# Tuning a minibinder against a BED-type domain

The starting design is a helical, 77-residue minibinder set against the loops, strands and a helix of a BED-type domain-containing protein from Rhododendron griersonianum.

Target sequence: MSSTTGASSAPKTMEEGSVLWKFVTKLNKFGGKGGNFKWKCNYCGVTKNGSYTRVKAHLLKVTGEGVAACETVTSTDVAQFCRLMEEEKAKAEQS

Starting binder: NNEEFLEGLSEAELRRYDYVADRLYDVGDRYQAKYGVSFYELASSVRRVIRENGIDDLRKAKRALIRGMRAVKEARQ

The predicted pose of the binder on its target:
């Protein structure tokens, strides 16, 4: 239990999900390190740069000043993406 | 070079780098048509801006990116 201070546990639970990477194709990695990529949306086919945060914004249609929302993803798809993210979070908390 | 800059970053700093890069990509995507910056030019510009301005001051980095994009447009005229 106190061994949860092991670094491998923290990245799984809070820092970053990964489930939505399934819905884009990583094309290239600019400059080696980091979590940002050139990626292509499997729904609308657009190519973007960025990390998982920008993938989420595109697929969940979350806006600010940010990446353009996917024109092909439906509201039903967004609900499914949110469910998958909730399941991922719940599974990580059980570990 | 840019690889050496990234090699010097801790894991926490790499996460900050990705955060800053994402925010710069937001700016670049928003203004790309206005300044005529290609997809590859934007990626290169973001990396250069972060290397030159660091990962601590996002506002400074955003201003530098906008200046760089404006310079690209002006150079084409």
């Amino acid at each position: 239990m106190s061994s949860t201070t092991g670094a491998s546990s923290a990245p799984k639970t809070m820092e970053e999900g990964s489930v939505l990477w399934k819905f884009v194709t990583k094309l290239n990695k600019f400059g080696g390190k980091g979590g940002n990529f050139k990626w292509k949306c499997n729904y609308c086919g657009v190519t973007k740069n960025g990390s998982y945060t920008r993938v989420k914004a595109h697929l969940l249609k979350v806006t600010g000043e940010g990446v353009a929302a996917c024109e092909t993803v439906t509201s039903t798809d967004v609900a499914q993406f949110c469910r998958l993210m909730e399941e991922e979070k719940a599974k990580a908390e059980q570990s | 070079n840019n690889e050496e800059f990234l090699e010097g970053l801790s894991e926490a700093e790499l996460r900050r780098y990705d955060y800053v890069a994402d925010r710069l990509y937001d700016v670049g995507d928003r203004y790309q048509a206005k300044y005529g910056v290609s997809f590859y030019e934007l990626a290169s510009s973001v990396r250069r801006v972060i290397r030159e301005n660091g990962i601590d001051d996002l506002r400074k980095a955003k201003r530098a990116l906008i200046r760089g994009m404006r310079a690209v447009k002006e150079a084409r005229q």

The binder's second helix supplies most of the polar contacts. Its Asp18 hydrogen-bonds to target Gly35 and Asn36, and its Asp22 to target Ser51, while its Tyr25, Asp26 and Asp29 gather around target Arg54. The first helix meets the target's Lys33 loop, and Phe39 on the third lies across the target's strands.

All structures and shifts in binding here come from computation, not experiment. Each mutant is made from the incumbent, the best binder so far, and compared with it.

## p.Asp26Tyr + p.Asp29Val + p.Arg47Trp

What happens when three charged residues become more hydrophobic?

Prediction: The mutant ranks far worse. Both aspartates form salt bridges with target Arg54 that tyrosine and valine cannot make, while binder Arg47 only grazes the target. No reliable pose emerges to show which mutation matters.

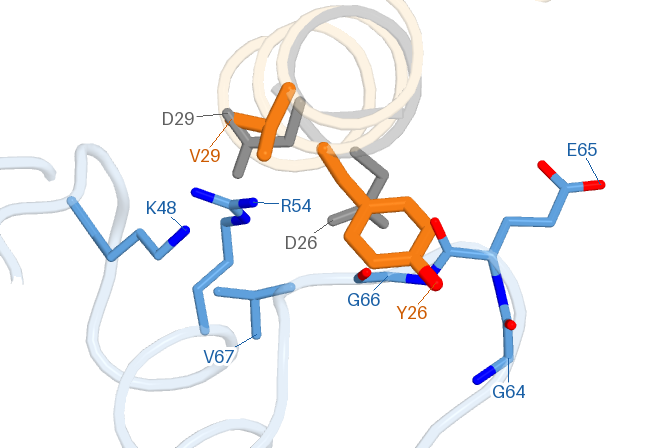
Binder p.Asp26Tyr + p.Asp29Val overlaid on the incumbent's pose near target Arg54 and Gly66, with old side chains gray, new ones orange and target residues blue. Here and below, any dashes link polar atoms that lie close in one sampled model; the text counts only contacts that most of the models share.

## p.Asp26Ala + p.Phe39Leu

How do two smaller side chains fare?

Prediction: Binding is far less likely, by the model. Binder Asp26 pairs with target Arg54, and binder Phe39 covers target Lys38 and Thr47 through Asn49. Their replacements cannot be placed confidently, leaving the cause unresolved.

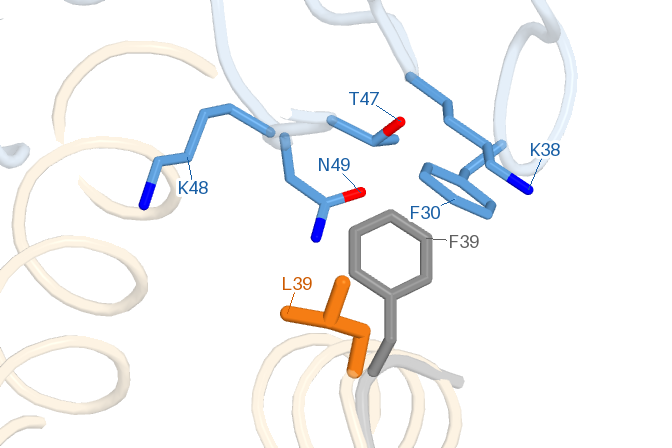
Binder p.Phe39Leu, overlaid near target Lys38, Thr47 and Asn49.

## p.Glu7Trp + p.Asp18Tyr + p.Asp22His

Can rings replace three acids?

Prediction: The design ranks far lower, with no dependable pose. It gives up a salt bridge to target Lys33 and the carboxylates that hydrogen-bond to target Gly35, Asn36 and Ser51. Rings may fit poorly so near the target's backbone.

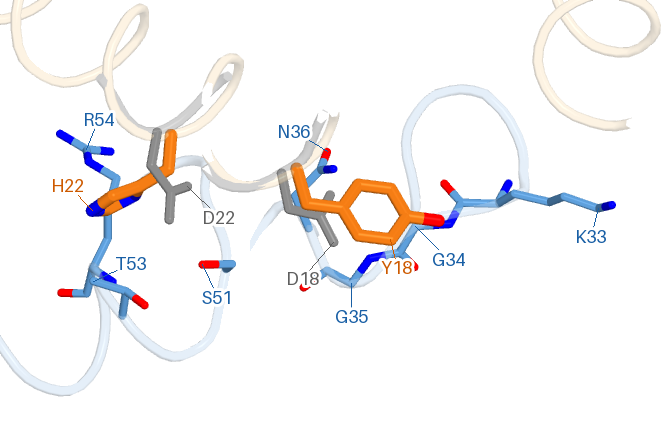
Binder p.Asp18Tyr + p.Asp22His, overlaid near target Gly35, Asn36 and Ser51.

## p.Tyr25Gln + p.Asp29Lys + p.Phe39Asp

What if two aromatics give way and a charge flips?

Prediction: The modelled interaction gets much weaker. The rings lying against target Asn49 and its neighbors disappear, and binder Lys29 might repel target Arg54, the aspartate's former partner. The new arrangement is uncertain.

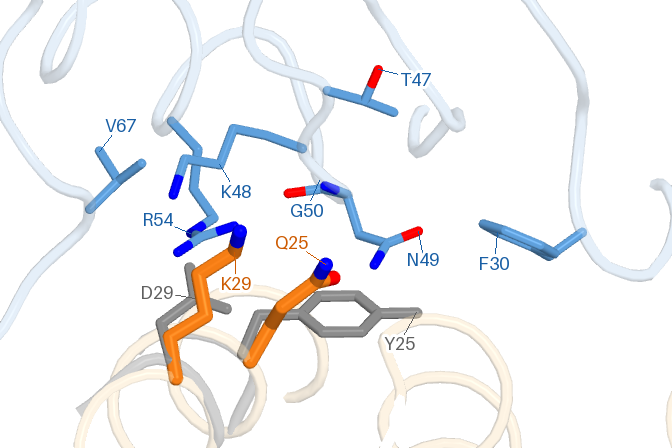
Binder p.Tyr25Gln + p.Asp29Lys, overlaid near target Asn49 and Arg54.

## p.Asp18Leu + p.Lys62His

Does leucine suit position 18, with histidine at 62?

Prediction: This pair is computed to be highly unfavorable and yields no trustworthy pose. Binder Lys62 has no steady target contact, so the likelier cause is leucine's inability to make the aspartate's hydrogen bonds to target Gly35 and Asn36.

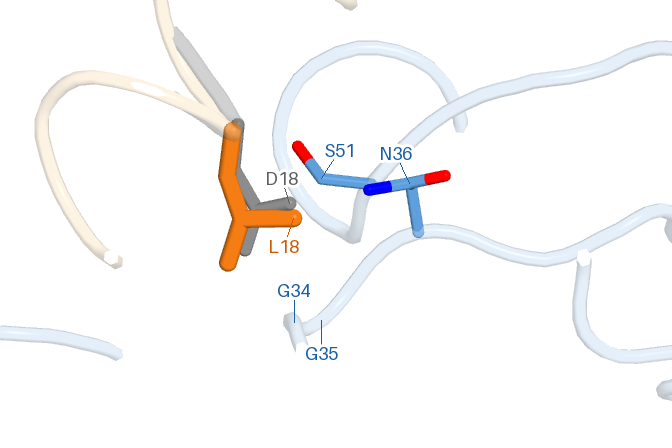
Binder p.Asp18Leu, overlaid near target Gly35 and Asn36.

## p.Glu7Trp + p.Arg15Lys + p.Asp26Glu

What does tryptophan do alongside two conservative swaps?

Prediction: The mutant ranks much worse and cannot be reliably positioned. Tryptophan forfeits the salt bridge to target Lys33, and glutamate lengthens the acid facing target Arg54. Either could matter, whereas binder Arg15 has no lasting target contact.

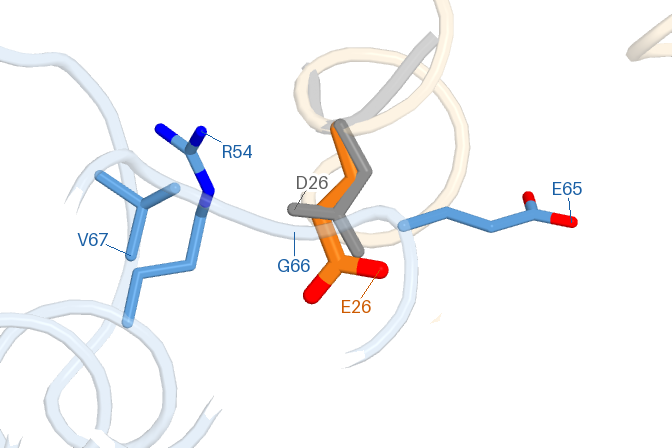
Binder p.Asp26Glu, overlaid near target Arg54 and Gly66.

## p.Asp26Ala + p.Tyr40Asp + p.Arg76Lys

What if one acid goes and another appears elsewhere?

Prediction: This mutant ranks far better and becomes the incumbent, carrying all three mutations forward. Where binder Tyr40 only brushes target Lys38, Asp40 forms a salt bridge. Binder Ala26 loses the bridge to target Arg54 but still rests on target Gly66, and binder Phe39 gains a backbone hydrogen bond to target Asn49. Position 76 makes no steady contact in either form. The new charge pair plausibly helps, though no mutation is tested alone.

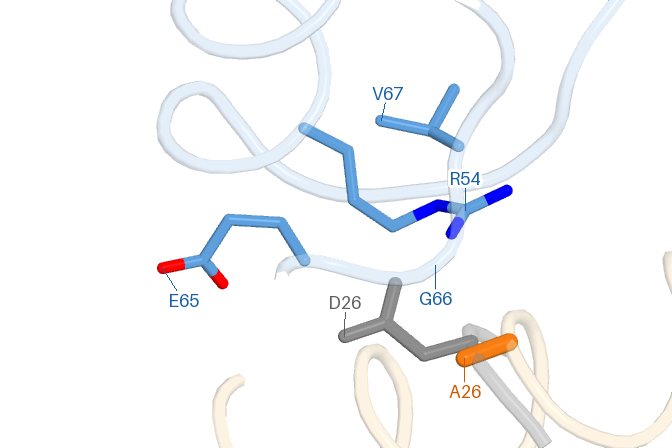
Binder p.Asp26Ala beside target Arg54 and Gly66.

## p.Asp18Ser + p.Tyr25Met + p.Phe39Leu

Can three contact residues be trimmed together?

Prediction: The result ranks far lower, with its pose unresolved. Serine may be too short for the aspartate's hydrogen bonds to target Gly35 and Asn36, and methionine lacks the ring lying on target Gly50. Leucine's effect near target Thr47 cannot be separated out.

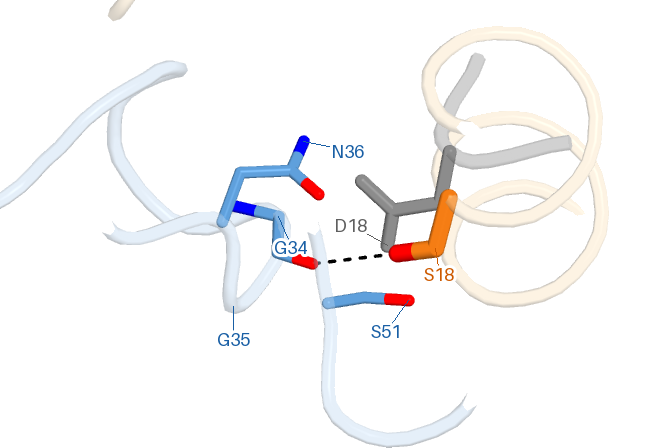
Binder p.Asp18Ser beside target Gly35 and Asn36.

## p.Leu6Phe + p.Asp22Glu

How does similar chemistry fare at a larger size?

Prediction: By the model, it is much less likely to bind, and no clear pose forms. An extra methylene may misalign binder Asp22's hydrogen bonds to target Ser51, or phenylalanine may crowd target Lys33, where the leucine rests.

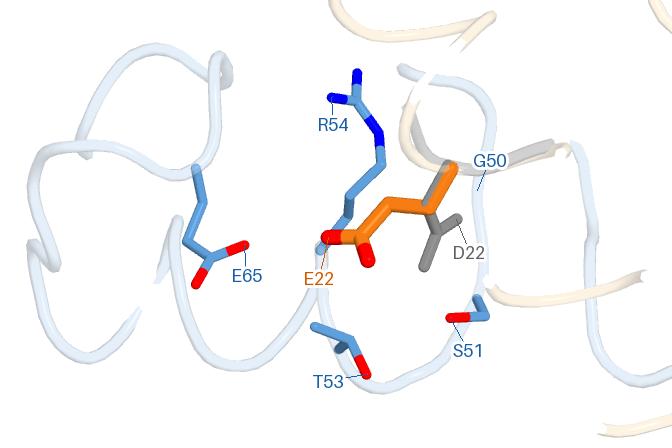
Binder p.Asp22Glu, overlaid near target Ser51 and Arg54.

## p.Leu6Val + p.Phe39Leu

What comes of shrinking two hydrophobic residues?

Prediction: The modelled interaction gets stronger, and both mutations join the incumbent. Binder Val6 still touches target Lys33, while binder Leu39 keeps the contact with target Thr47 and the backbone hydrogen bond to target Asn49. These unchanged contacts do not explain the gain. Leu39 also appears in two much lower-ranking mutants, so the accompanying residues evidently matter.

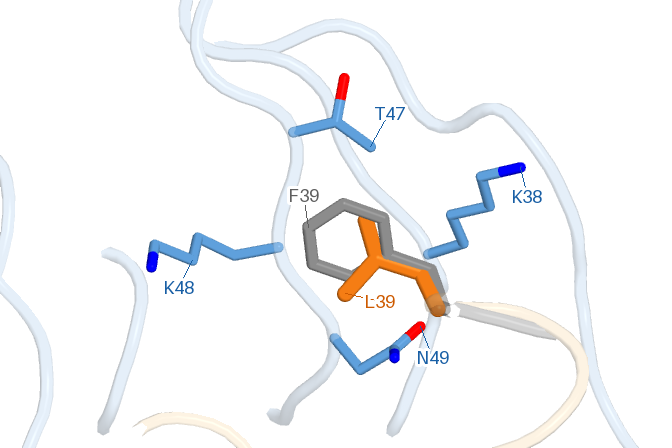
Binder p.Phe39Leu beside target Thr47 and Asn49.

## p.Glu3Asn + p.Tyr17Ser

Do smaller polar residues suit the interface's edge?

Prediction: The pair ranks far worse, without a convincing pose. Binder Glu3 leans on target Gly31, and binder Tyr17 hardly reaches target Asn36. Such light contacts leave the large drop unexplained.

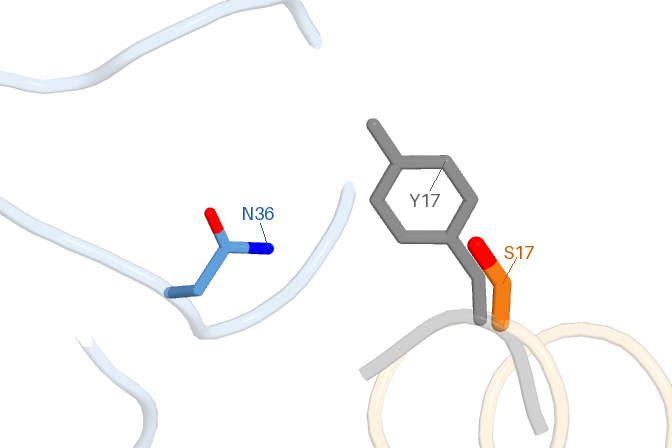
Binder p.Tyr17Ser, overlaid near target Asn36.

## p.Leu14Phe + p.Arg23Glu + p.Asp40Gly

What follows from adding a ring and altering two charges?

Prediction: The combination is computed to be strongly unfavorable, and its placement is uncertain. It removes the salt bridges to target Glu65 and Lys38, and binder Glu23 may repel the former. Phenylalanine also enlarges a side chain lying against target Lys33.

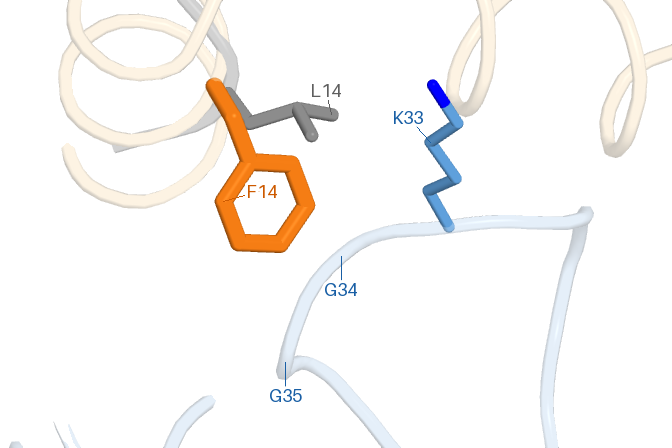
Binder p.Leu14Phe, overlaid near target Lys33.

## p.Leu39Phe + p.Arg47Phe

How do two phenylalanines fare on the third helix?

Prediction: The mutant ranks lower. Position 39 keeps its contacts, and binder Phe47 touches target Gly31 as well as the arginine's partner, target Phe30. Binder Asp18 gains contact with target Ser51. This added packing does not account for the decline.

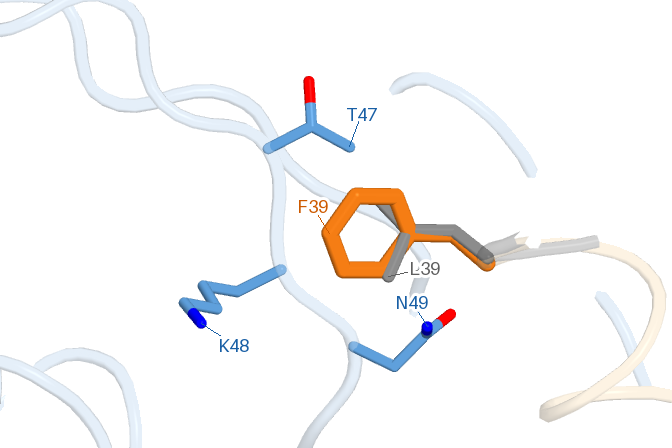
Binder p.Leu39Phe beside target Thr47 and Asn49.

## p.Glu3His + p.Arg23Lys + p.Asp40Glu

Are like charges interchangeable, with histidine at position 3?

Prediction: Modelled binding gets far weaker, with no settled pose. Binder Arg23 engages both the charge and backbone of target Glu65, which lysine may not manage, and binder Glu40 may meet target Lys38 less well than aspartate. Histidine, replacing a residue that touches target Gly31, could also contribute.

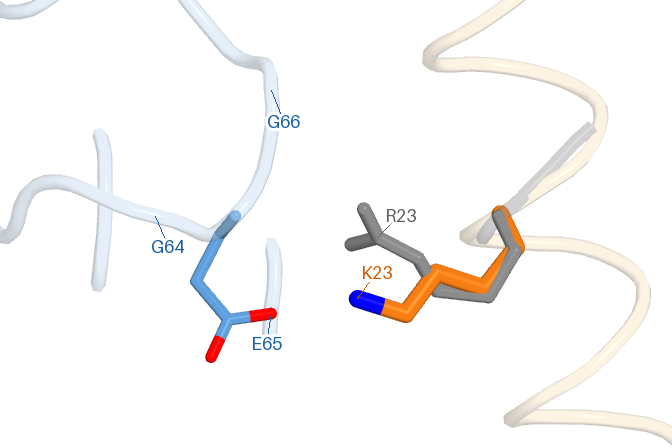
Binder p.Arg23Lys, overlaid near target Glu65.

## p.Leu9Glu + p.Tyr25Ser

What is the balance of adding an acid and removing a ring?

Prediction: The design ranks worse. Binder Glu9 forms a salt bridge with target Lys33, which leucine only skims, but binder Val6 loses its contact there. Binder Ser25 retains little of tyrosine's packing against target Asn49, Gly50 and Arg54. Losing the ring probably outweighs the new bridge and the packing gained elsewhere.

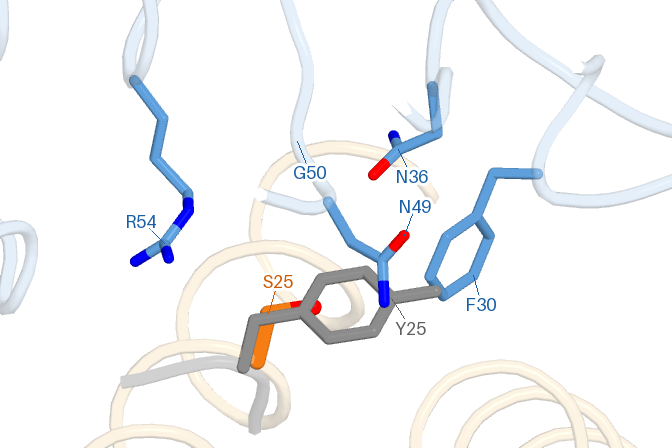
Binder p.Tyr25Ser beside target Asn49, Gly50 and Arg54.

## p.Leu39Phe + p.Lys76Arg

What happens when two starting residues return?

Prediction: The reversal is computed to be unfavorable. Position 39 keeps its partners, but binder Arg23 loses its hydrogen bond to the backbone of target Glu65. Since position 76 has no steady target contact, this suggests a preference for leucine at 39 in this background.

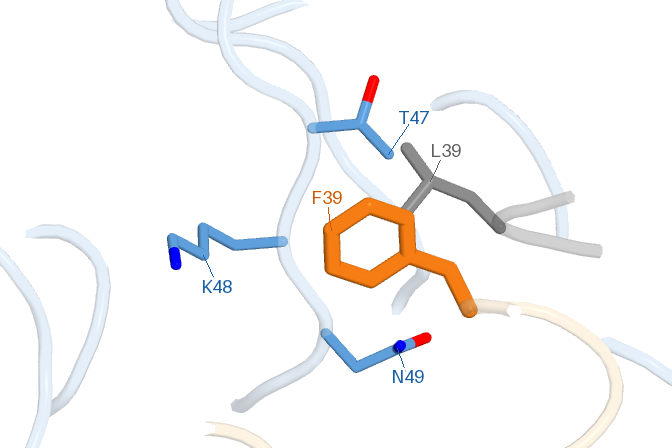
Binder p.Leu39Phe beside target Thr47, Lys48 and Asn49.

## p.Glu7Asn + p.Leu9Met + p.Ala43Gly

How does a helix glycine fare with two peripheral swaps?

Prediction: The mutant ranks much lower and lacks a reliable pose. Binder Glu7 and Leu9 only graze target Lys33, but binder Ala43 sits against target Phe30. Glycine removes that methyl group and may loosen the helix.

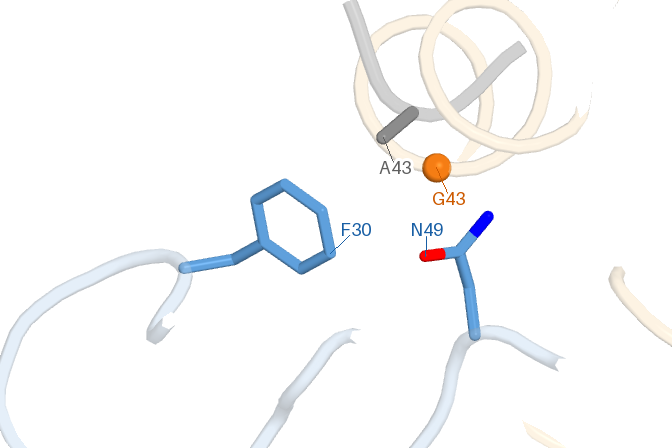
Binder p.Ala43Gly beside target Phe30 and Asn49.

## What this target wants

The best design carries p.Leu6Val + p.Asp26Ala + p.Phe39Leu + p.Tyr40Asp + p.Arg76Lys. It ranks far higher than the start, with a confidently predicted interface.

Final binder: NNEEFVEGLSEAELRRYDYVADRLYAVGDRYQAKYGVSLDELASSVRRVIRENGIDDLRKAKRALIRGMRAVKEAKQ

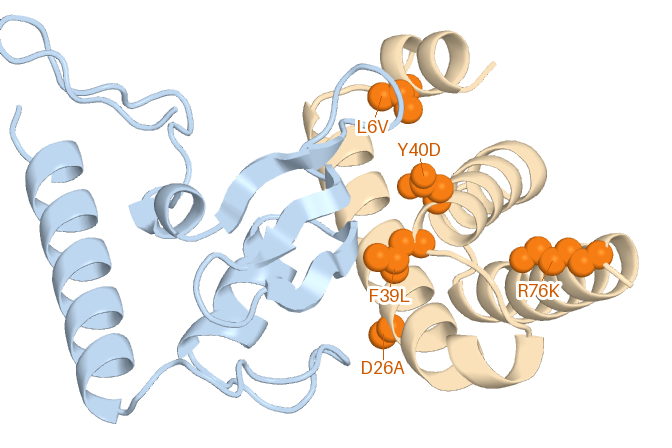
The final complex, with the target pale blue, the binder pale orange and side chains differing from the start as orange spheres.

The predictions favor short acids facing the target's basic and polar groups: binder Asp18 at target Gly35 and Asn36, Asp22 at target Ser51, Asp29 at target Lys48 and Arg54, and Asp40 at target Lys38. Binder Arg23 complements target Glu65.

For packing, they favor the binder's Tyr25 ring amid modest aliphatic side chains: Val6 and Leu14 on target Lys33, Ala26 on target Gly66, Leu39 on target Thr47, and Ala43 on target Phe30.

Because the mutations come in groups, individual preferences remain inferences. Still, the predictions argue against lengthening or replacing these aspartates, changing Arg23, removing the Tyr25 ring, or adding bulky aromatics around the interface.